Side-chain preferences of a minibinder against a bacterial glycosyl transferase

The surface covered by the binder ran from the C-terminal helix and tail of a Terrabacteria group glycosyl transferase, across the loop preceding that helix, to a neighbouring, largely hydrophobic patch. The binder was an 81-residue protein with three helices. Nothing was measured in a laboratory: the structures were predicted, and each effect was judged from a computed interface score.

Target sequence: MIFACAGSRPYQFNRLFEELDRLVASGDVGGEVFAQIGASTYEPRSFPFEHFMEPEDFKAAEERADIVISHGASGSIMGALNAGKKVIAVARLARYGEHINDHQVAINETLAREGLVLNVADMADLGPAIRALQSGEVELRAWRNDNPTAIVDAIDEFIQESFHD

Starting binder: GMTEAEKREKATKITTRGLKKILRKIYLGGGKKRVKLSKKKRERIREVTIQAAQFLMIIASVFTEKELEEILEDFLEDQLN

Predicted complex (target, then binder):
């Protein structure tokens, strides 16, 4: 199952869902697809979708997925990686009205260089990226929860010093 | 060049500094007074902040410290709201 998500931001990501719909409709991409399209105005015709999902339903969709296509928001990508999923990262771009800046481009390139995601910059590469993960032609590095002790200690210290019952 | 251990130590310092600054801004309004918060909400903040730190450790070499603070603030607001 493929889960494609746009997040909860008030920006459309029509570019992603238009291409995914074309790929599924043409048969270039097989298997089950479900999408959370957010504020996007393009509504897919080839697979089921929701605009927005409760957090528990979103988590369930991630857990059910084999491949997550993420809109490039750091939290969405990290959630899928922590769930042990294969991730395709597609950066939102300011020139398409998808976000206010292009920080996600550099973030996604860095994650891809680390072997954690496939980065898709051009929608023409989306189909090939999906097929490469489905076939096992490409394998991604497993994400490990590996913070230095100093960081965890600093977080715990902040919480202890800052909050009370 | 820097060894991997040296890169990790530098990233740790930058991440720790950014976390302290941004968490204080978001949750304490930049002040020093303690805030009333349920144990459940504190656990949620801890969980999300650990995830944010993992993310910053990966990207620390690509962005300036100020850019990392902006990215961190966006991450935390998105995940906690």
């Amino acid at each position: 199952m493929i889960f494609a998500c746009a997040g909860s931001r008030p920006y459309q990501f029509n570019r992603l869902f238009e291409e995914l719909d074309r790929l599924v409709a043409s048969g270039d991409v097989g298997g089950e697809v479900f999408a959370q399209i957010g504020a996007s105005t393009y509504e897919p015709r080839s697979f089921p979708f929701e605009h927005f999902m409760e957090p528990e339903d979103f988590k369930a969709a991630e857990e059910r997925a084999d491949i997550v296509i993420s809109h490039g928001a750091s939290g969405s990508i990290m959630g899928a990686l922590n769930a042990g999923k294969k991730v395709i990262a597609v950066a939102r771009l300011a020139r398409y009205g998808e976000h206010i800046n292009d920080h996600q481009v550099a973030i996604n390139e860095t994650l891809a260089r680390e072997g954690l995601v496939l980065n898709v910059a051009d929608m023409a590469d989306l189909g090939p990226a999906i097929r490469a993960l489905q076939s096992g032609e490409v394998e991604l590095r497993a994400w490990r929860n590996d913070n230095p002790t100093a960081i965890v200690d600093a977080i715990d210290e902040f919480i202890q010093e800052s909050f009370h019952d | 060049g820097m060894t991997e251990a040296e890169k990790r130590e530098k990233a740790t310092k930058i991440t720790t500094r950014g976390l302290k600054k941004i968490l204080r801004k978001i949750y304490l309004g930049g002040g020093k007074k303690r805030v009333k918060l349920s144990k459940k909400k504190r656990e949620r903040i801890r969980e999300v902040t650990i995830q944010a730190a993992q993310f910053l450790m990966i990207i620390a070499s690509v962005f300036t410290e100020k850019e990392l603070e902006e990215i961190l603030e966006d991450f935390l607001e998105d995940q906690l709201n």

Each candidate was made from the incumbent, the best design up to that point, and compared with it. Mutations always refer to the binder.

The first candidate, Y27F, was about level with the starting design by the score. Both rings lay against target F163, suggesting that the hydroxyl added little.

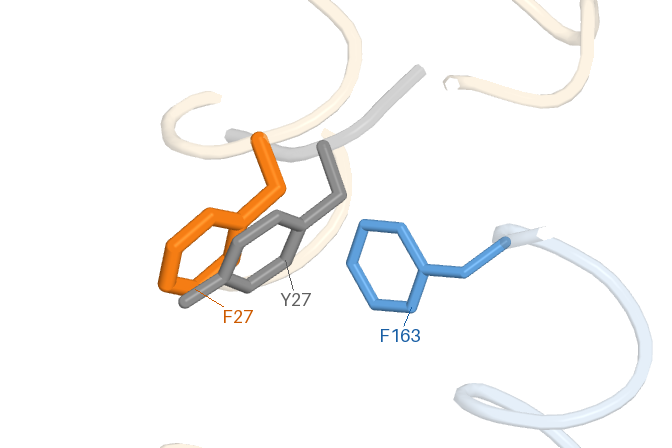
Y27F beside target F163, with the old side chain gray, the new one orange and the target residue blue. Only one of the repeated predictions is pictured each time, with dashes for its possible hydrogen bonds; the description keeps to bonds found in a majority of the models.

Combining R24Q, R46K and Q54S gave a candidate far inferior by the score. Position 24 lost a marginal contact with target F158, while K46 kept the salt bridge to target D156 but left I159. S54 retained hydrogen bonds to target N145 and N147 but packed only against W143. Thinner packing may have mattered, although no mutation was isolated.

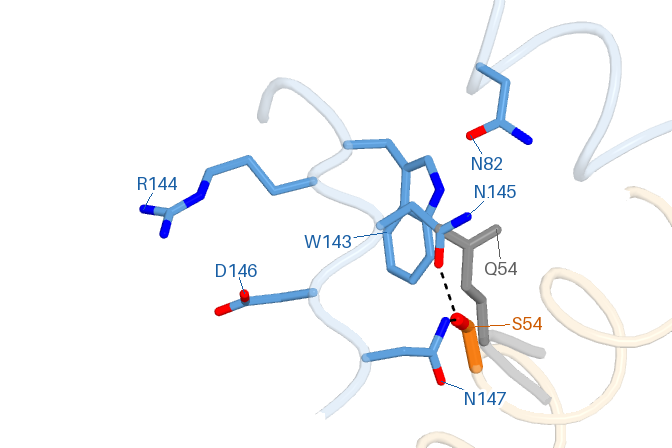
Q54S among target N82, W143, R144, N145, D146 and N147.

The candidate bearing R34N, R42W and I50L was inferior by the score. R34 had lain along target E161, S162 and H164 and hydrogen-bonded to the F163 backbone, whereas asparagine made no lasting contact. W42 gave up the salt bridge to target D165. New packing of L50 against target V152 and I155 apparently did not compensate.

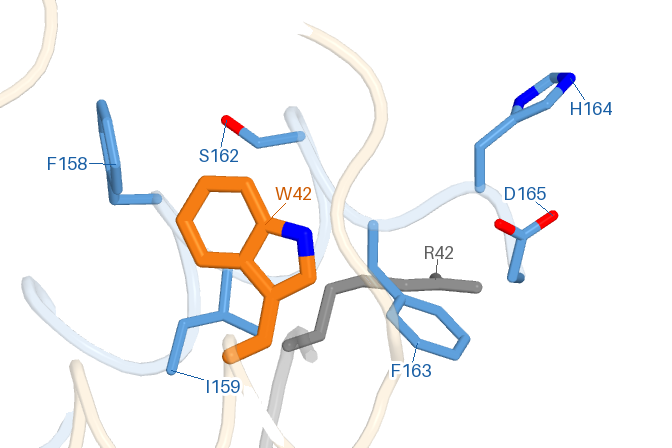
R42W with target F158, I159, S162, F163, H164 and D165.

F63D alone was inferior by the score. Phenylalanine had covered target A106 and I107, and aspartate found no steady partner, probably because a short, charged side chain suits such a nonpolar surface poorly.

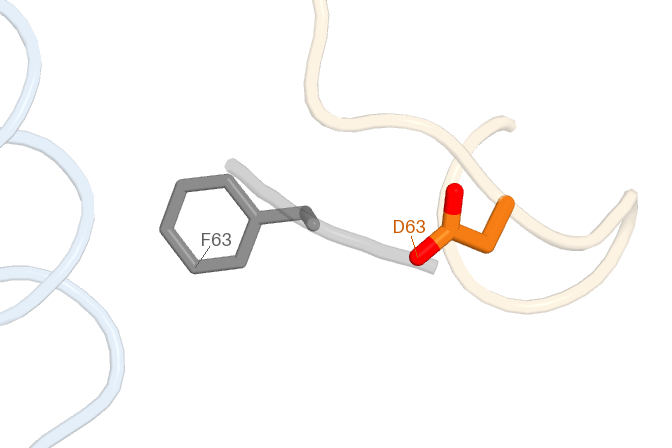
F63D, with the old binder overlaid on the new pose and no target residue near enough to draw.

E77L left the score essentially unchanged. Leucine rested against target R9 where glutamate had made no stable contact, but this brought no evident benefit and was not retained.

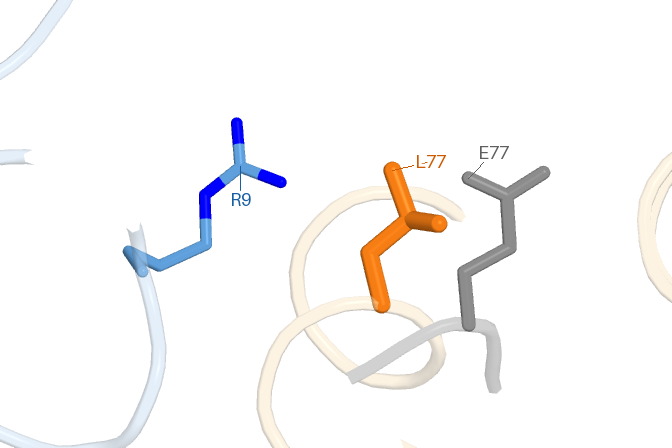
E77L next to target R9.

With L23E, R34M and D74Y, the design was inferior by the score. E23 placed a charge against target F158 and F163, and M34 stayed along the target's tail without arginine's hydrogen bond. Either change could have outweighed the new packing of Y74 against target R9, H71, A73 and H99.

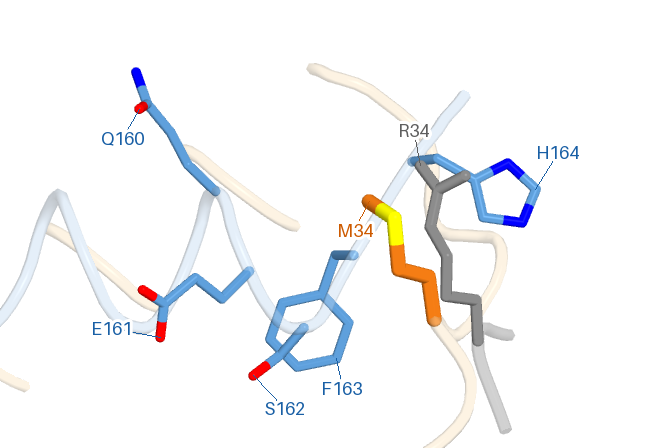
R34M along target Q160 to H164, with the old binder overlaid on the new pose.

V35W, L37F and Q54V together scored on a par with the incumbent, which stayed in place. W35 preserved the backbone hydrogen bonds to target S162 and H164, while F37 lost its own to H164. V54 traded polar bonds for packing against target W143, N147 and I151, so glutamine appeared replaceable in this combination.

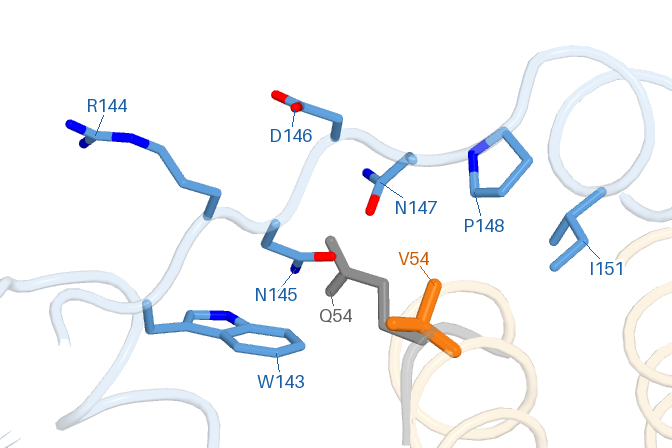
Q54V with target W143 to P148 and I151.

The single mutation R34L was inferior by the score. Leucine touched only target F163, losing arginine's hydrogen bond and its contacts with target E161, S162 and H164. Taken with the asparagine and methionine variants, this suggested that the acidic tail preferred a long, positively charged neighbour.

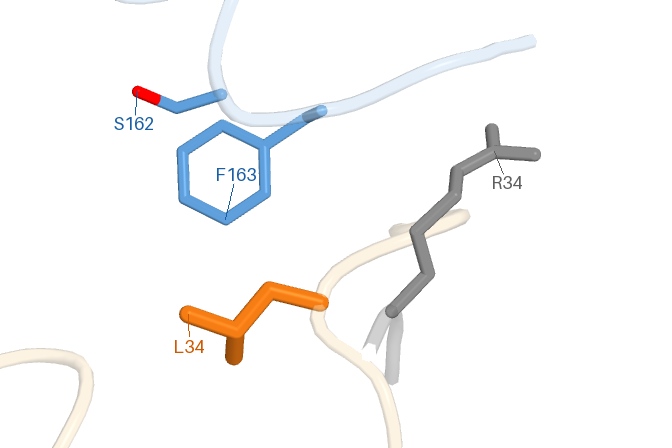
R34L near target S162 and F163, with the old binder overlaid on the new pose.

A candidate with L28F, Q54L and D78M proved far inferior by the score. Residue 28 shifted from target F158 and S162 to F163, L54 only grazed target W143, N145 and P148, and M78 met target R9 without the former salt bridge. Since valine had been tolerated at position 54, any cost there more likely reflected fit than hydrophobicity.

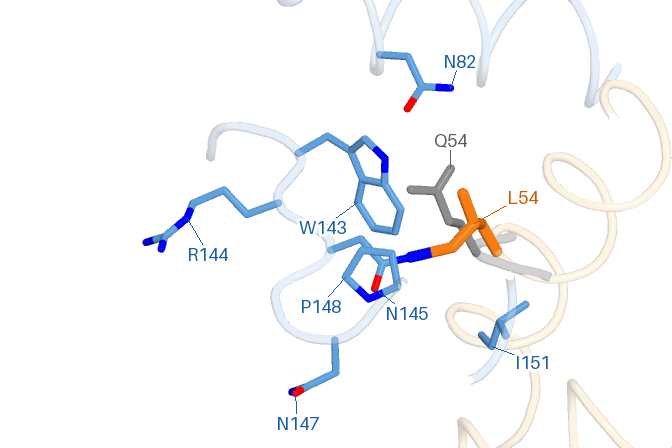
Q54L among target N82, W143, R144, N145, N147, P148 and I151.

A candidate with R34K, R44Y and F55L proved superior by the score and became the incumbent. K34 kept the positive charge and the packing along the tail, now hydrogen-bonding to the backbone of target Q160. Y44 reached target P55, where arginine had lacked a steady partner, and aromatic rings often stack well on proline. L55 stayed on target M78 and exchanged S74 and I107 for A73. The mutations were carried forward together, their individual shares unknown.

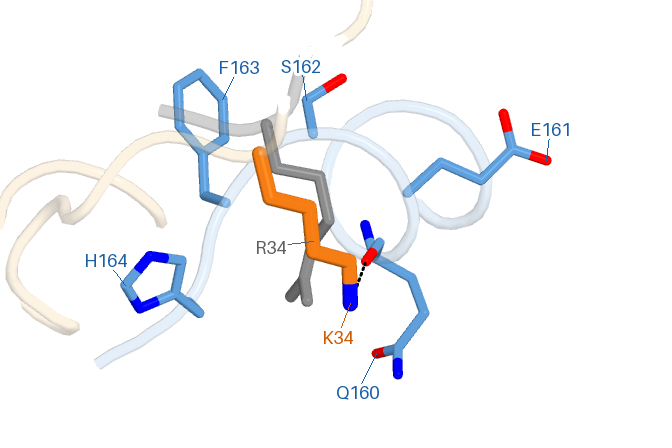
R34K along target Q160 to H164, with the old binder overlaid on the new pose.

R42L made no appreciable difference to the score and was not kept. Leucine still lay against target F163 but lost the I159 contact and the D165 salt bridge, implying that neither was essential.

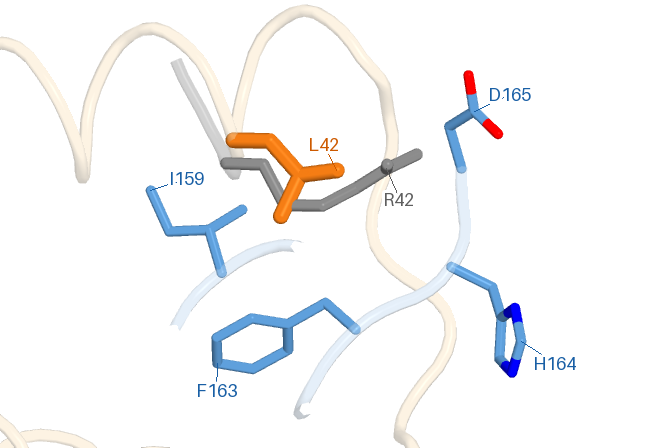
R42L with target I159, F163, H164 and D165.

T12A, I59V and Q79R jointly matched the incumbent by the score, near enough that it remained. The smaller A12 still reached target I151, and V59 still met target I107 and T110. R79 added a hydrogen bond to the backbone of target G75 without evident net gain.

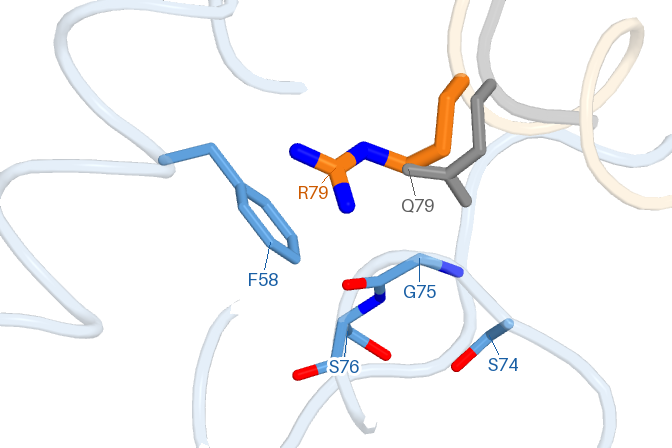
Q79R near target F58, S74, G75 and S76.

Introducing R46K, T49D and L55V made the design far inferior by the score. The complex could not be modelled reliably, so the new contacts were unknown. Beforehand, R46 had engaged target I155, D156 and I159, T49 had rested on target I155, and L55 on target A73 and M78. Burying aspartate against isoleucine was one plausible, unproven cause.

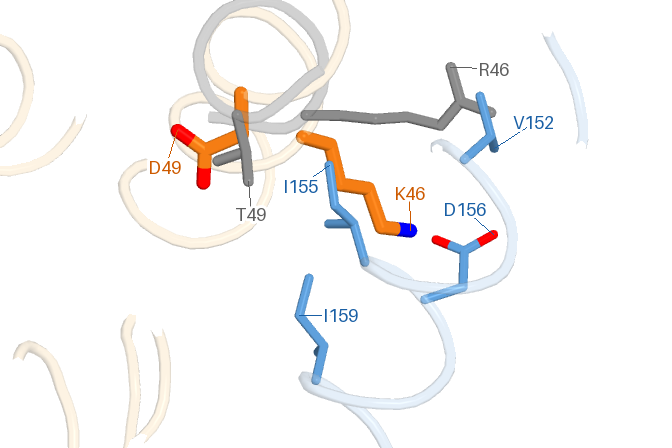
R46K and T49D with target V152, I155, D156 and I159.

For L28V, the score was about the same, and the incumbent stood. Valine lost leucine's contact with target F163, but binder V35 picked up that ring, perhaps offsetting the loss.

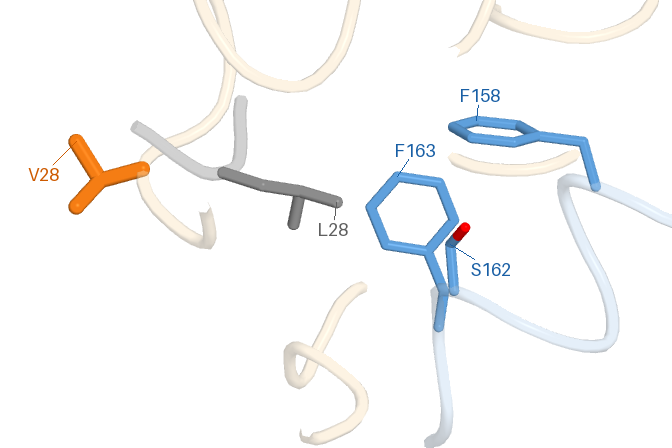
L28V with target F158, S162 and F163.

L37A was superior by the score and was carried forward. Like leucine, alanine touched target F163 and formed a backbone hydrogen bond with H164, so its own contacts did not explain the gain. Elsewhere, binder Y27 and L28 gained contact with target F158, while binder K20 lost it and K34 lost its bond to target Q160. The smaller side chain may have let this region settle differently.

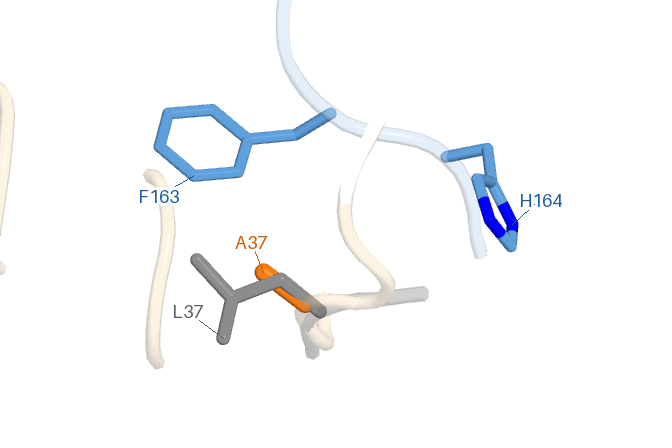
L37A beside target F163 and H164.

The combination of K40P, R42I and I45V was far inferior by the score. P40 lost the salt bridge to target E56 and I42 lost target I159, although I42 and V45 both still met target F163. Because R42L had shed the same contact harmlessly, the missing salt bridge or proline's effect on the second helix seemed likelier causes, though neither was tested alone.

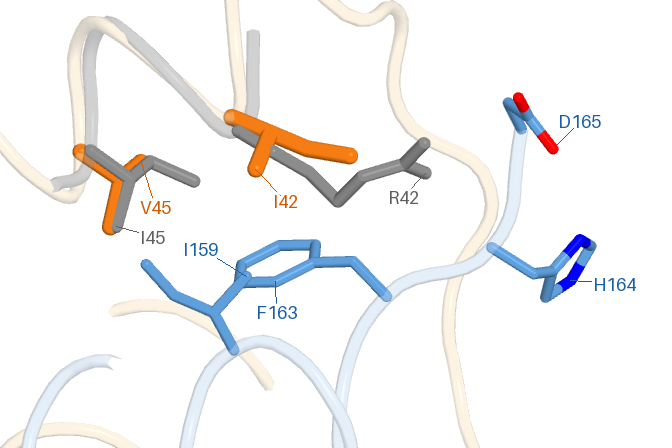
R42I and I45V with target I159, F163, H164 and D165.

The best design overall carried R34K, L37A, R44Y and F55L. It was far superior to the start by the score, and its interface was predicted with confidence.

Final binder: GMTEAEKREKATKITTRGLKKILRKIYLGGGKKKVKASKKKREYIREVTIQAAQLLMIIASVFTEKELEEILEDFLEDQLN

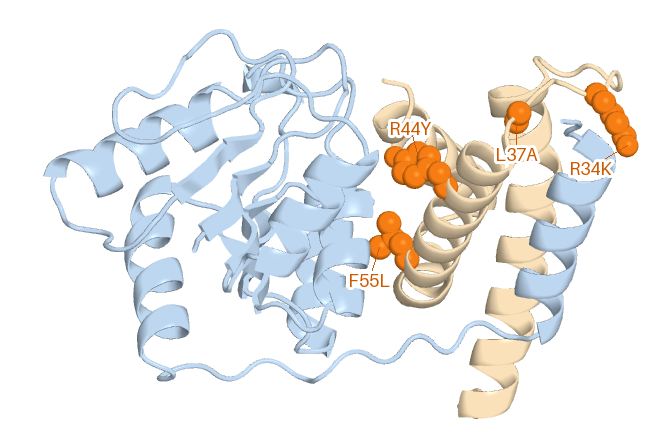
The whole final complex, with the target pale blue, the binder pale orange and side chains that differ from the start as orange spheres.

The predictions favored a binder that covered the target's nonpolar surfaces with uncharged, mostly hydrophobic side chains. Binder L19, L23, Y27, I45, T49 and M57 lined target I151, I155, F158 and F163. Binder L55, I58, I59, F63 and F75 covered the patch around target M78, I107, L111 and W143. Along the target's tail, the models favored backbone pairing through binder positions 35 and 37, a small alanine at 37 and a long, positive side chain at 34. Y44 and L55 were supported only in combination with K34. At binder position 54, glutamine or possibly valine suited the loop around target W143, while salt bridges from binder K40 to target E56 and from binder R46 to target D156 bordered the interface.

The predictions most directly disfavored aspartate at binder position 63 and leucine at 34. Evidence from combined mutations also argued against acidic residues at 23 and 49, proline at 40, lysine at 46, and serine or leucine at 54. Extra peripheral contacts from positions 77 and 79 brought no predicted advantage.